The binder covers a surface of a DUF4192 family protein from Actinomycetes where an exposed β-strand runs between helices. The strand offers backbone hydrogen bonds, and the flanking helices mix nonpolar patches with charged side chains.

Target sequence: MFRRTPMTSRLDHTVRLTRPADFIAIVPYMLGFHPERSIVAMAFEPAADPQATARGLRFSMRVDLPDRSEDTPDLAQHFADLLTRNDAERAMLIGYGPGWHVTPVIDAVRGALSEAGIDTIDALRVEGGRYWSYTCPDPDCCSPNGVPYDAGSNPAAAAAVFAGYVARPDRAALEAMLAPAGGQDREQVRAATREACAQAAQSAH

Starting design, a 70-residue minibinder: MKKKRKLKTADGDIAYLFETEDGRILFEIFRNGKVITILAWPKGFGSLDDILDIVKDLFPDIEEIPDDDF

The predicted pose of the binder on its target:
């Protein structure tokens, strides 16, 4: 399937997302940074045209991969609840990380979405510039070594950049942008002052 | 008109709901200075108040708190 991306297009209205690499390429621009060690869902409303898989993006969701397997069922239900609440009928799932960490979580999320009546467009794992599809049955198309992709040259990402979308390099850059002003670097200076303790009561965050 | 709302989750985490310059609405939960959850709605999905209602349904006992950006 061939895809066209107009140079002046806005991401939501004019960019078709038809291949796994297209979805991977736009995620940083939807979230504001490049994900690591996390699960991302891109949720879609019912399409008026069944062929338009990218139409009707309702919302995107990103959560850290759980460190412990006992947290996985609650995370999976959380995804299903959020997507259901946003009237999603279809979702793209992308896990960032090694297979041992991503696969159990993706499996659990797919199960919860299926029970909620949400169709999974695809479920992908991304690591080291390669992706794997959990839904692709054909070993000739879906190499066990992963499919290489180049997000930087993908037309969907280029269209997002021309439309003014910004992707920060990582989570720390985004966190620095939203951090409370001045409060945390003051702790060494005013820890020895009782007047600062009295005045700290007015410095609610 | 504020384009940013500050909230506190039932777990005590700070969250922000805000509109980006490109018109998306983001909801971000922070723990220990790090973002742990991001929800993002596309341009034109709804107003900030519409999305706040969705967030309140999704996160029981979340409450809006004053935003001290001094």
């Amino acid at each position: 399937m061939f895809r066209r991306t107009p140079m002046t297009s806005r991401l939501d209205h004019t960019v078709r997302l038809t291949r796994p690499a297209d979805f991977i390429a736009i995620v940083p621009y939807m979230l504001g940074f490049h994900p690591e060690r996390s699960i991302v869902a891109m949720a879609f409303e019912p399409a008026a045209d069944p062929q338009a898989t990218a139409r009707g993006l309702r919302f995107s969701m990103r959560v850290d991969l759980p460190d412990r397997s006992e947290d996985t069922p609650d995370l999976a239900q959380h995804f299903a609840d959020l997507l259901t609440r946003n009237d999603a009928e279809r979702a793209m799932l992308i896990g960032y990380g090694p297979g041992w960490h991503v696969t159990p979580v993706i499996d659990a999320v797919r199960g919860a979405l299926s029970e909620a009546g949400i169709d999974t467009i695809d479920a992908l794992r991304v690591e080291g510039g390669r992706y794997w599809s959990y839904t692709c049955p054909d070993p000739d198309c879906c190499s066990p070594n992963g499919v290489p992709y180049d997000a930087g040259s993908n037309p969907a990402a280029a269209a997002a950049v021309f439309a003014g979308y910004v992707a920060r390099p990582d989570r720390a850059a985004l966190e620095a942008m939203l951090a409370p002003a001045g409060g945390q670097d003051r702790e060494q200076v005013r820890a020895a002052t009782r007047e600062a303790c009295a005045q700290a009561a007015q410095s609610a965050h | 008109m504020k384009k940013k709302r500050k909230l506190k989750t039932a777990d005590g985490d700070i969250a922000y709901l805000f509109e980006t310059e490109d018109g998306r609405i983001l909801f971000e939960i922070f723990r220990n200075g790090k973002v742990i959850t991001i929800l993002a709605w596309p341009k034109g999905f709804g107003s900030l108040d519409d999305i706040l209602d969705i967030v309140k349904d999704l996160f029981p006992d979340i409450e809006e708190i004053p935003d001290d950006d001094f």

The binder's fourth strand pairs with target Ser60 and Arg62. Its helix lies against target Leu82 and Arg85, while its sheet reaches target Tyr165, Glu175 and Leu178. Nothing here is measured in a laboratory: structures and outcomes alike are computed. Each round mutates the parent sequence, meaning the best binder so far, and is compared with it.

## Round 1: positions 40 and 54

Ala40Thr with Ile54Thr leaves computed binding essentially unchanged. Thr40 keeps the strand pairing with target Ser60, and adds a hydrogen bond to the target's Met30 backbone and packing against Met30 and Leu31. Either helix residue at 54 only grazes target Asn86. The binder repositions without net benefit, and the parent sequence stays.

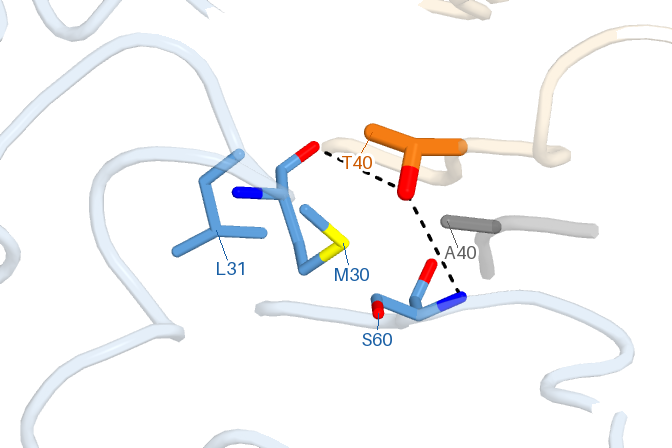
Ala40Thr near target Met30, Leu31 and Ser60, with the old side chain gray, the new one orange and target residues blue. These views use one predicted model apiece and draw its polar contacts as dashes; the text counts only contacts that most of the models share.

## Round 2: positions 24 and 35

The pair Arg24Trp and Val35Trp is disfavored by the calculation. In the parent sequence, Arg24 on the third strand hydrogen-bonds to the backbone of target Tyr29, and Val35 on the fourth rests against target Arg171 and Glu175. The variant cannot be placed reliably, perhaps because one or both bulky indoles do not fit.

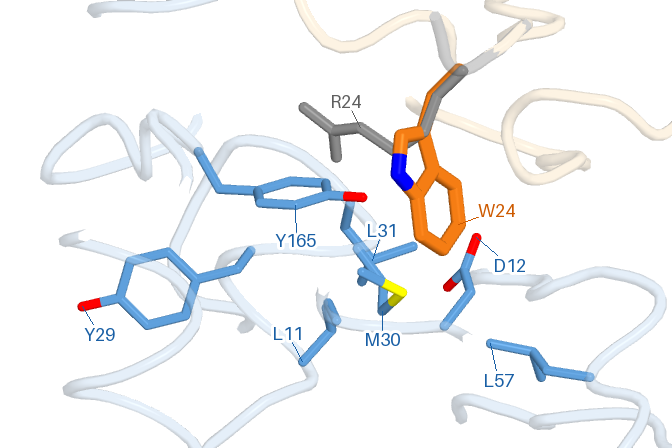
Arg24Trp, laid onto the earlier design's pose, near target Tyr29, Met30 and Tyr165.

## Round 3: positions 57 and 68

Asp57Glu and Asp68Ser are predicted to be harmless, without being helpful. Helix position 57 only brushes the target before and after, and loop position 68 makes no lasting contact, which probably explains the indifference. Neither mutation is kept.

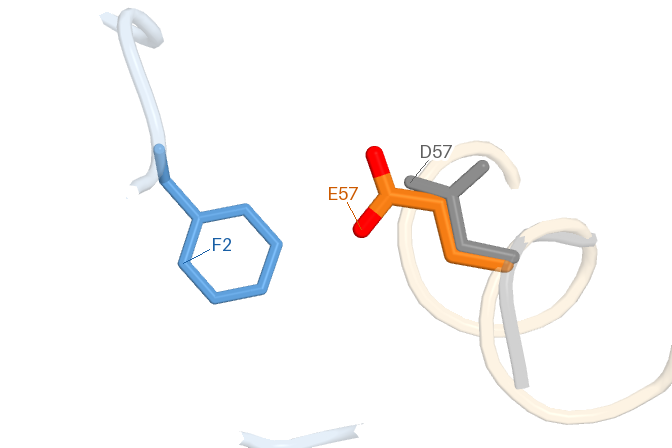
Asp57Glu near target Phe2, with the old binder laid onto the new pose.

## Round 4: positions 28, 34 and 42

With Glu28Leu, Lys34Gln and Pro42Lys, the modelled interaction is about as strong as before. Strand positions 28 and 34 stay marginal as the binder resettles. Loop residue Lys42 gains a salt bridge to target Glu45 and a backbone hydrogen bond with target Arg58, but Arg58's like charge may offset these. The parent sequence stands.

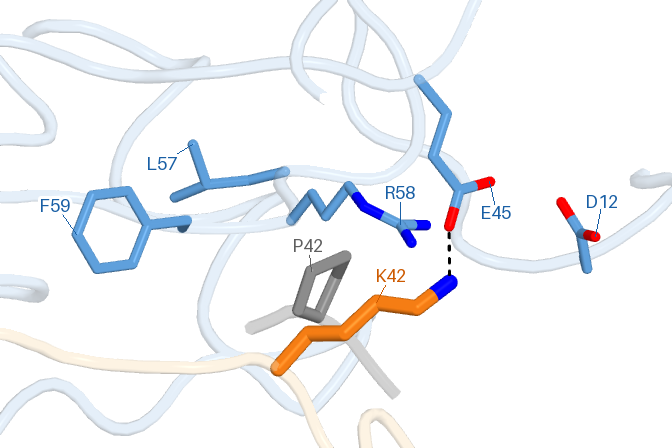
Pro42Lys near target Glu45, Leu57 and Arg58.

## Round 5: positions 6 and 38

Computed binding goes up with Lys6Ser and Ile38Gln. Position 6, on the first strand, has no stable target contact in either form. Gln38 preserves the backbone pairing with target Arg62 and contact with target Phe33, but gives up packing against Arg62 as the binder shifts. A polar residue may suit this charged neighborhood, though the contacts do not clearly explain the gain. Both mutations enter the parent sequence.

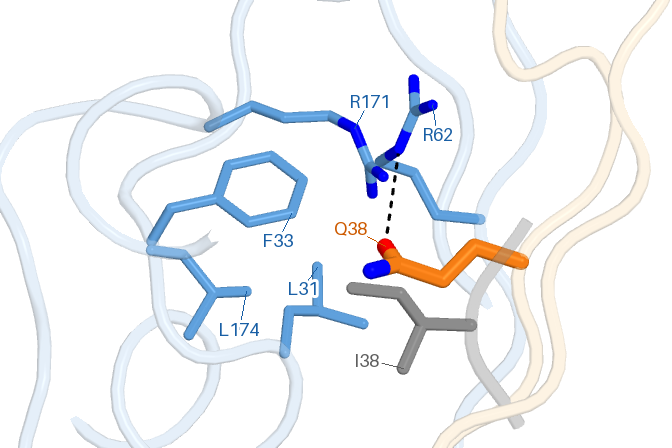
Ile38Gln near target Leu31, Phe33 and Arg62.

## Round 6: positions 24 and 42

A variant carrying Arg24Asn and Pro42Asp is expected to be a weaker binder. Arg24 now hydrogen-bonds to the backbones of target Tyr29, Met30 and Val166, while Pro42 is peripheral. Asparagine may be too short to span those partners, but the variant has no dependable binding geometry to confirm this.

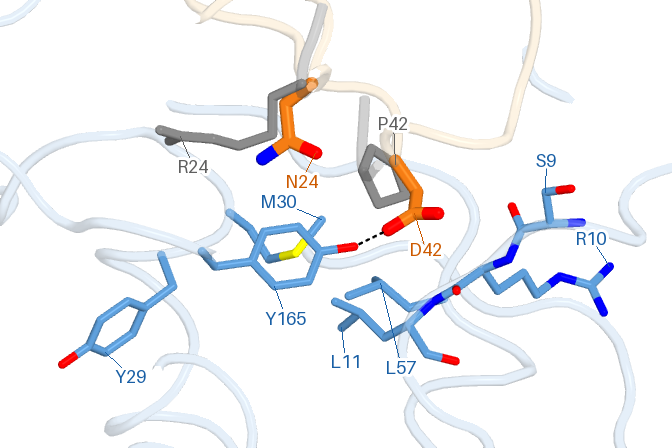
Arg24Asn and Pro42Asp near target Tyr29, Met30, Leu57 and Tyr165.

## Round 7: positions 28 and 58

Glu28Lys together with Leu58Phe is predicted to be harmful. In the current parent sequence, Glu28 forms a salt bridge with target Arg171, and helix residue Leu58 sits against target Leu82 and Arg85. Charge reversal or a rigid ring could each be responsible; the variant's placement is too uncertain to tell.

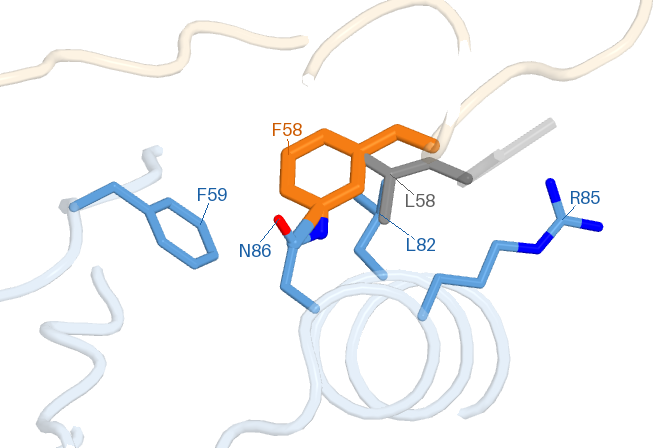
Leu58Phe near target Phe59, Leu82, Arg85 and Asn86.

## Round 8: positions 24 and 35

The calculation is indifferent to Arg24Tyr with Val35Ile. Tyr24 retains hydrogen bonds to the backbones of target Tyr29 and Val166, loses the one to Met30, and packs more broadly. Ile35 adds contact with target Glu175 and a backbone hydrogen bond to target Arg62. Tyrosine's reach and hydroxyl apparently substitute for arginine, but the pair is not adopted.

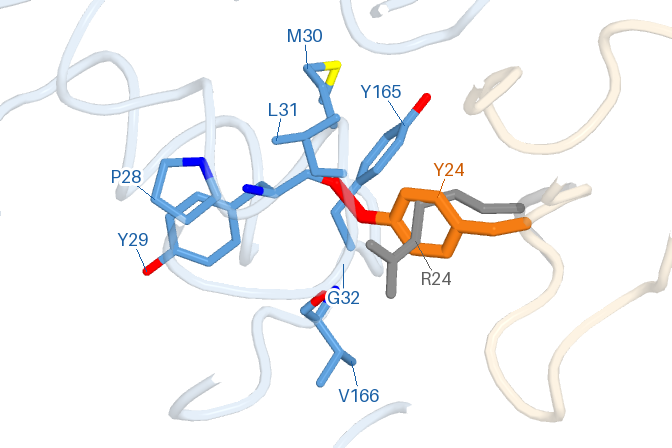
Arg24Tyr near target Tyr29, Met30, Gly32, Tyr165 and Val166.

## Round 9: positions 22, 28 and 39

Under Asp22Leu, Glu28Asp and Leu39Phe, computed binding goes down, and no trustworthy complex emerges. The mutations remove the loop side chain that bonds to the target's Val166 backbone, shorten the partner of target Arg171, and enlarge the strand residue nestled against target Phe59 and Met61. Any of these could contribute.

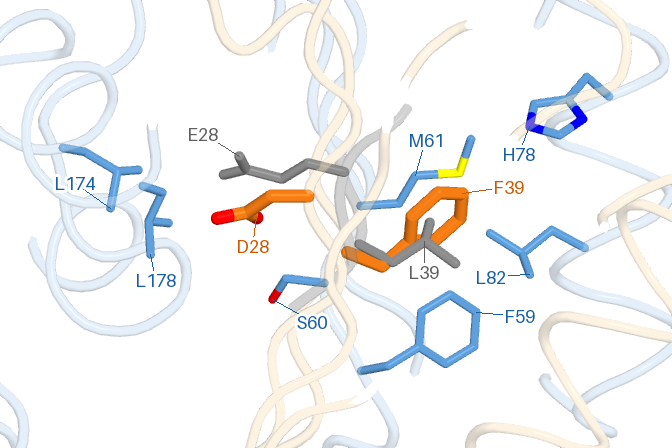
Leu39Phe and Glu28Asp, with target Phe59, Met61, Leu174 and Leu178 among the residues shown.

## Round 10: positions 35 and 58

The modelled interaction gets stronger with Val35Ile and Leu58Met. In an adjusted orientation, Ile35 makes hydrogen bonds involving backbone atoms with target Arg62, Arg171 and Glu175. Met58 keeps target Leu82 and trades Arg85 for Phe59 and Asn86, plausibly helped by its flexible, unbranched chain. Ile35 brought no net gain in round 8, hinting at methionine, but neither is tested alone. Both carry forward.

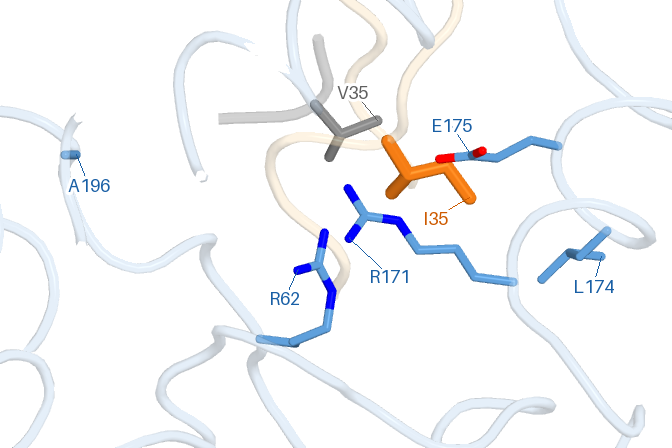
Val35Ile near target Arg62, Arg171 and Glu175.

## Round 11: positions 39 and 54

Leu39Trp with Ile54His is strongly disfavored by the calculation. Position 54 remains at the fringe. Trp39 keeps target Phe59 and Met61 but extends to Leu82 and Asn86, which binder Met58 already covers. The binder moves and Met58 loses target Phe59, suggesting that the indole crowds its neighbor.

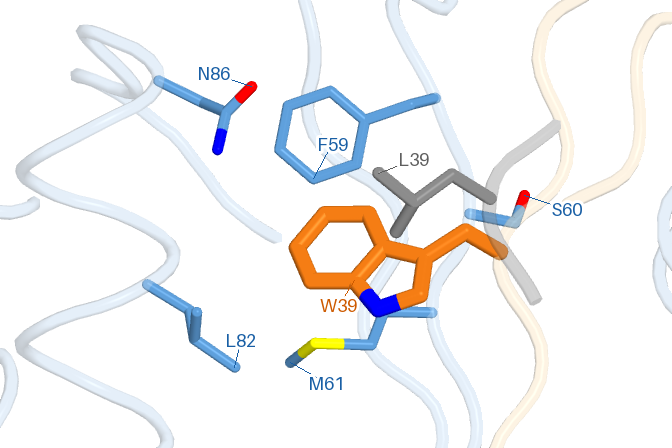
Leu39Trp near target Phe59, Met61, Leu82 and Asn86.

## Round 12: positions 28 and 45

Glu28Ala and Phe45Met are predicted to be helpful. Ala28 withdraws from a marginal contact, and loop residue Met45 lies against target Arg58 as phenylalanine did. The benefit may be indirect, since binder Tyr16, Phe18 and Pro42 gain packing against target Leu178, Leu174 and Leu57, respectively. This variant becomes the parent sequence.

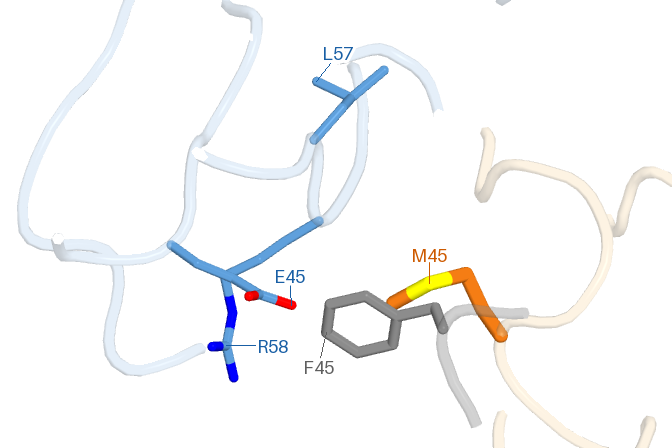
Phe45Met near target Glu45, Leu57 and Arg58.

## Round 13: positions 22, 36 and 39

Computed binding goes down sharply with Asp22Glu, Ile36Lys and Leu39Arg. Glu22 exchanges its hydrogen bond to target Val166 for a salt bridge with target Arg168, and Lys36 gains a backbone bond to target Arg62. Arg39 brings a charge among nonpolar target Phe59, Met61 and Leu82, a likely cost. As the binder shifts, its Arg24 also loses the bond to target Val166.

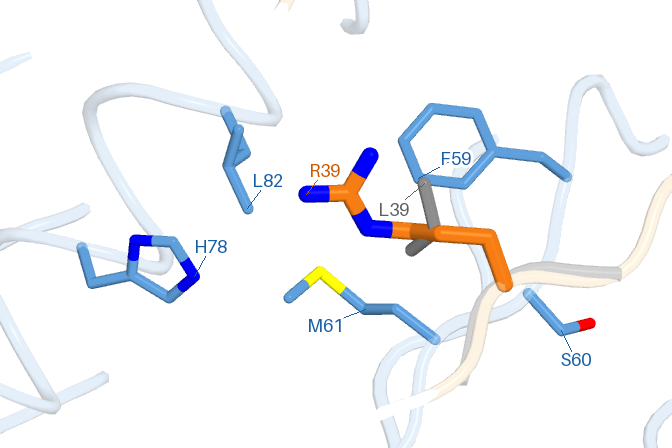
Leu39Arg near target Phe59, Met61 and Leu82.

## Round 14: positions 34 and 54

Lys34Arg with Ile54Val has no appreciable effect on the modelled interaction. Arg34 adds a salt bridge with target Glu175 but approaches target Arg171, so attraction and repulsion may cancel. Val54, like isoleucine, only skims target Asn86. The parent sequence is retained.

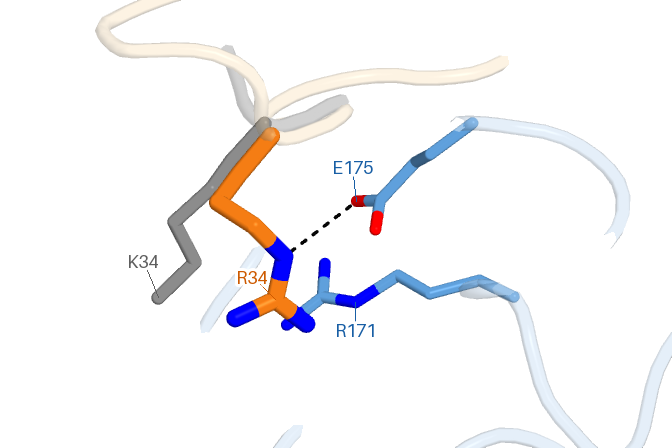
Lys34Arg near target Arg171 and Glu175.

## Round 15: positions 4, 37 and 69

The combination of Lys4Arg, Thr37Ile and Asp69Gln is favored by the calculation. Arg4 and Gln69 come just within reach of target Leu178 and Pro180, respectively. The clearest change is on the pairing strand, where Ile37 settles against target Val63, which threonine hardly reached. That nonpolar match is a plausible contributor, and all three mutations are kept.

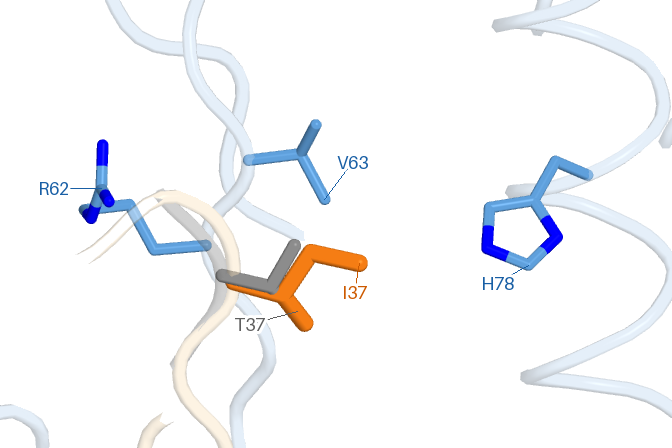
Thr37Ile near target Arg62, Val63 and His78.

## Round 16: positions 34 and 58

Lys34Arg and Met58Leu give what is expected to be a much weaker binder. Arg34 repeats its mixed electrostatics from round 14. Leu58 still meets target Leu82 and Arg85, but loses Asn86 and the backbone hydrogen bond to Arg85 that Met58 makes by this stage. Because Arg34 appeared neutral earlier, losing methionine is the likelier cause.

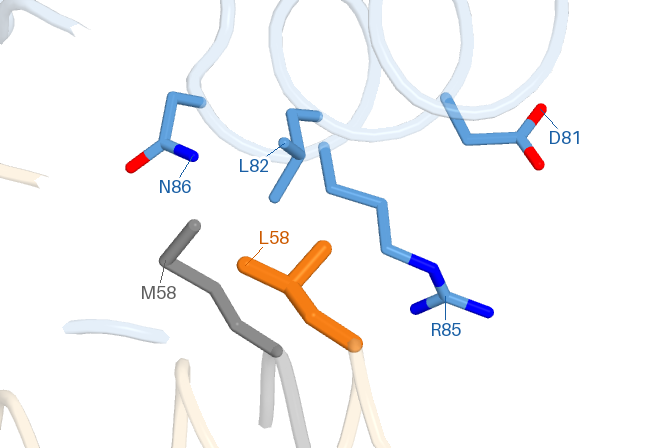
Met58Leu near target Leu82, Arg85 and Asn86.

## Round 17: positions 38 and 42

The modelled interaction gets far weaker with Gln38Trp and Pro42Tyr. Trp38 keeps its hydrogen bonds and adds packing against target Leu31, Leu174 and Leu178, while Tyr42 leaves target Leu57 for Met30 and Tyr165. Yet binder Ile35 loses target Leu174, and Ile37 loses target Val63. The larger rings may gain contacts at the expense of the strand's fit.

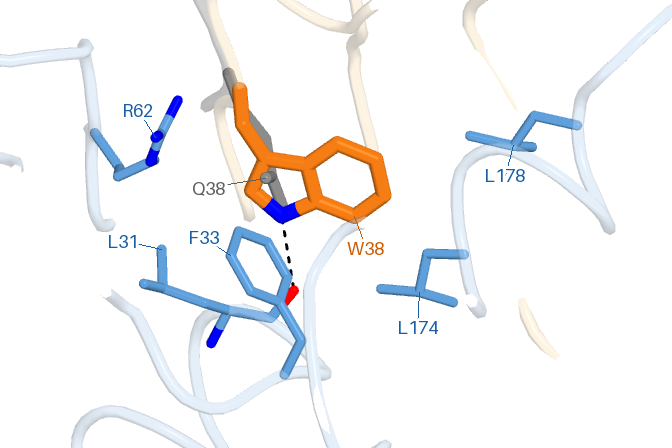
Gln38Trp near target Leu31, Phe33, Arg62, Leu174 and Leu178.

## Round 18: positions 30 and 38

Phe30Lys with Gln38Asp is predicted to be helpful. On the third strand, Lys30 abandons phenylalanine's contacts with target Glu175, Leu178 and Pro180. Asp38 loses a hydrogen bond to the target's Leu31 backbone, but keeps the strand pairing and forms a salt bridge with target Arg62. This charge pairing may outweigh the losses, and both mutations are adopted.

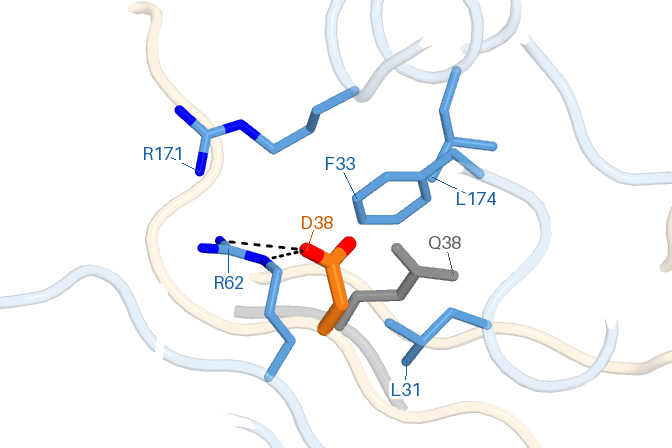
Gln38Asp near target Leu31, Phe33 and Arg62.

## What the predictions favor

The round 18 variant is the best overall, with a confidently modelled interface and much stronger predicted binding than the starting design.

Final design: MKKRRSLKTADGDIAYLFETEDGRILFAIKRNGKIIIDLAWPKGMGSLDDILDIVKDMFPDIEEIPDDQF

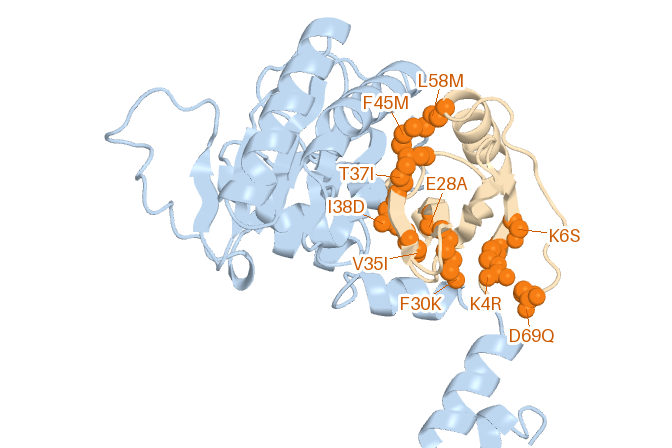
The final complex, with the target pale blue, the binder pale orange and side chains that differ from the start as orange spheres.

Since mutations came in groups, individual preferences remain inferences. The predictions favor a binder strand paired with target Ser60 and Arg62. Along it, they favor medium-sized aliphatic residues: Ile35 beside target Arg171 and Glu175, Ile37 against target Val63, and Leu39 against target Phe59 and Met61. Position 38 suits a compact polar residue, especially an aspartate facing target Arg62.

Around that strand, the calculation prefers flexible Met58 against target Leu82, Arg85 and Asn86, and a long hydrogen-bond donor at 24, arginine or tyrosine, reaching the backbones of target Tyr29 and Val166. Binder Tyr16 and Phe18 cover the patch formed by target Leu174 and Leu178.

The choices to avoid are those seen in variants with weaker predicted binding: tryptophan at 24, 35 or 38, asparagine at 24, an aromatic ring or arginine at 39, and phenylalanine or a return to leucine at 58. Added salt bridges seem to offer little when a like charge sits alongside, and added packing seems to offer little when it displaces existing contacts.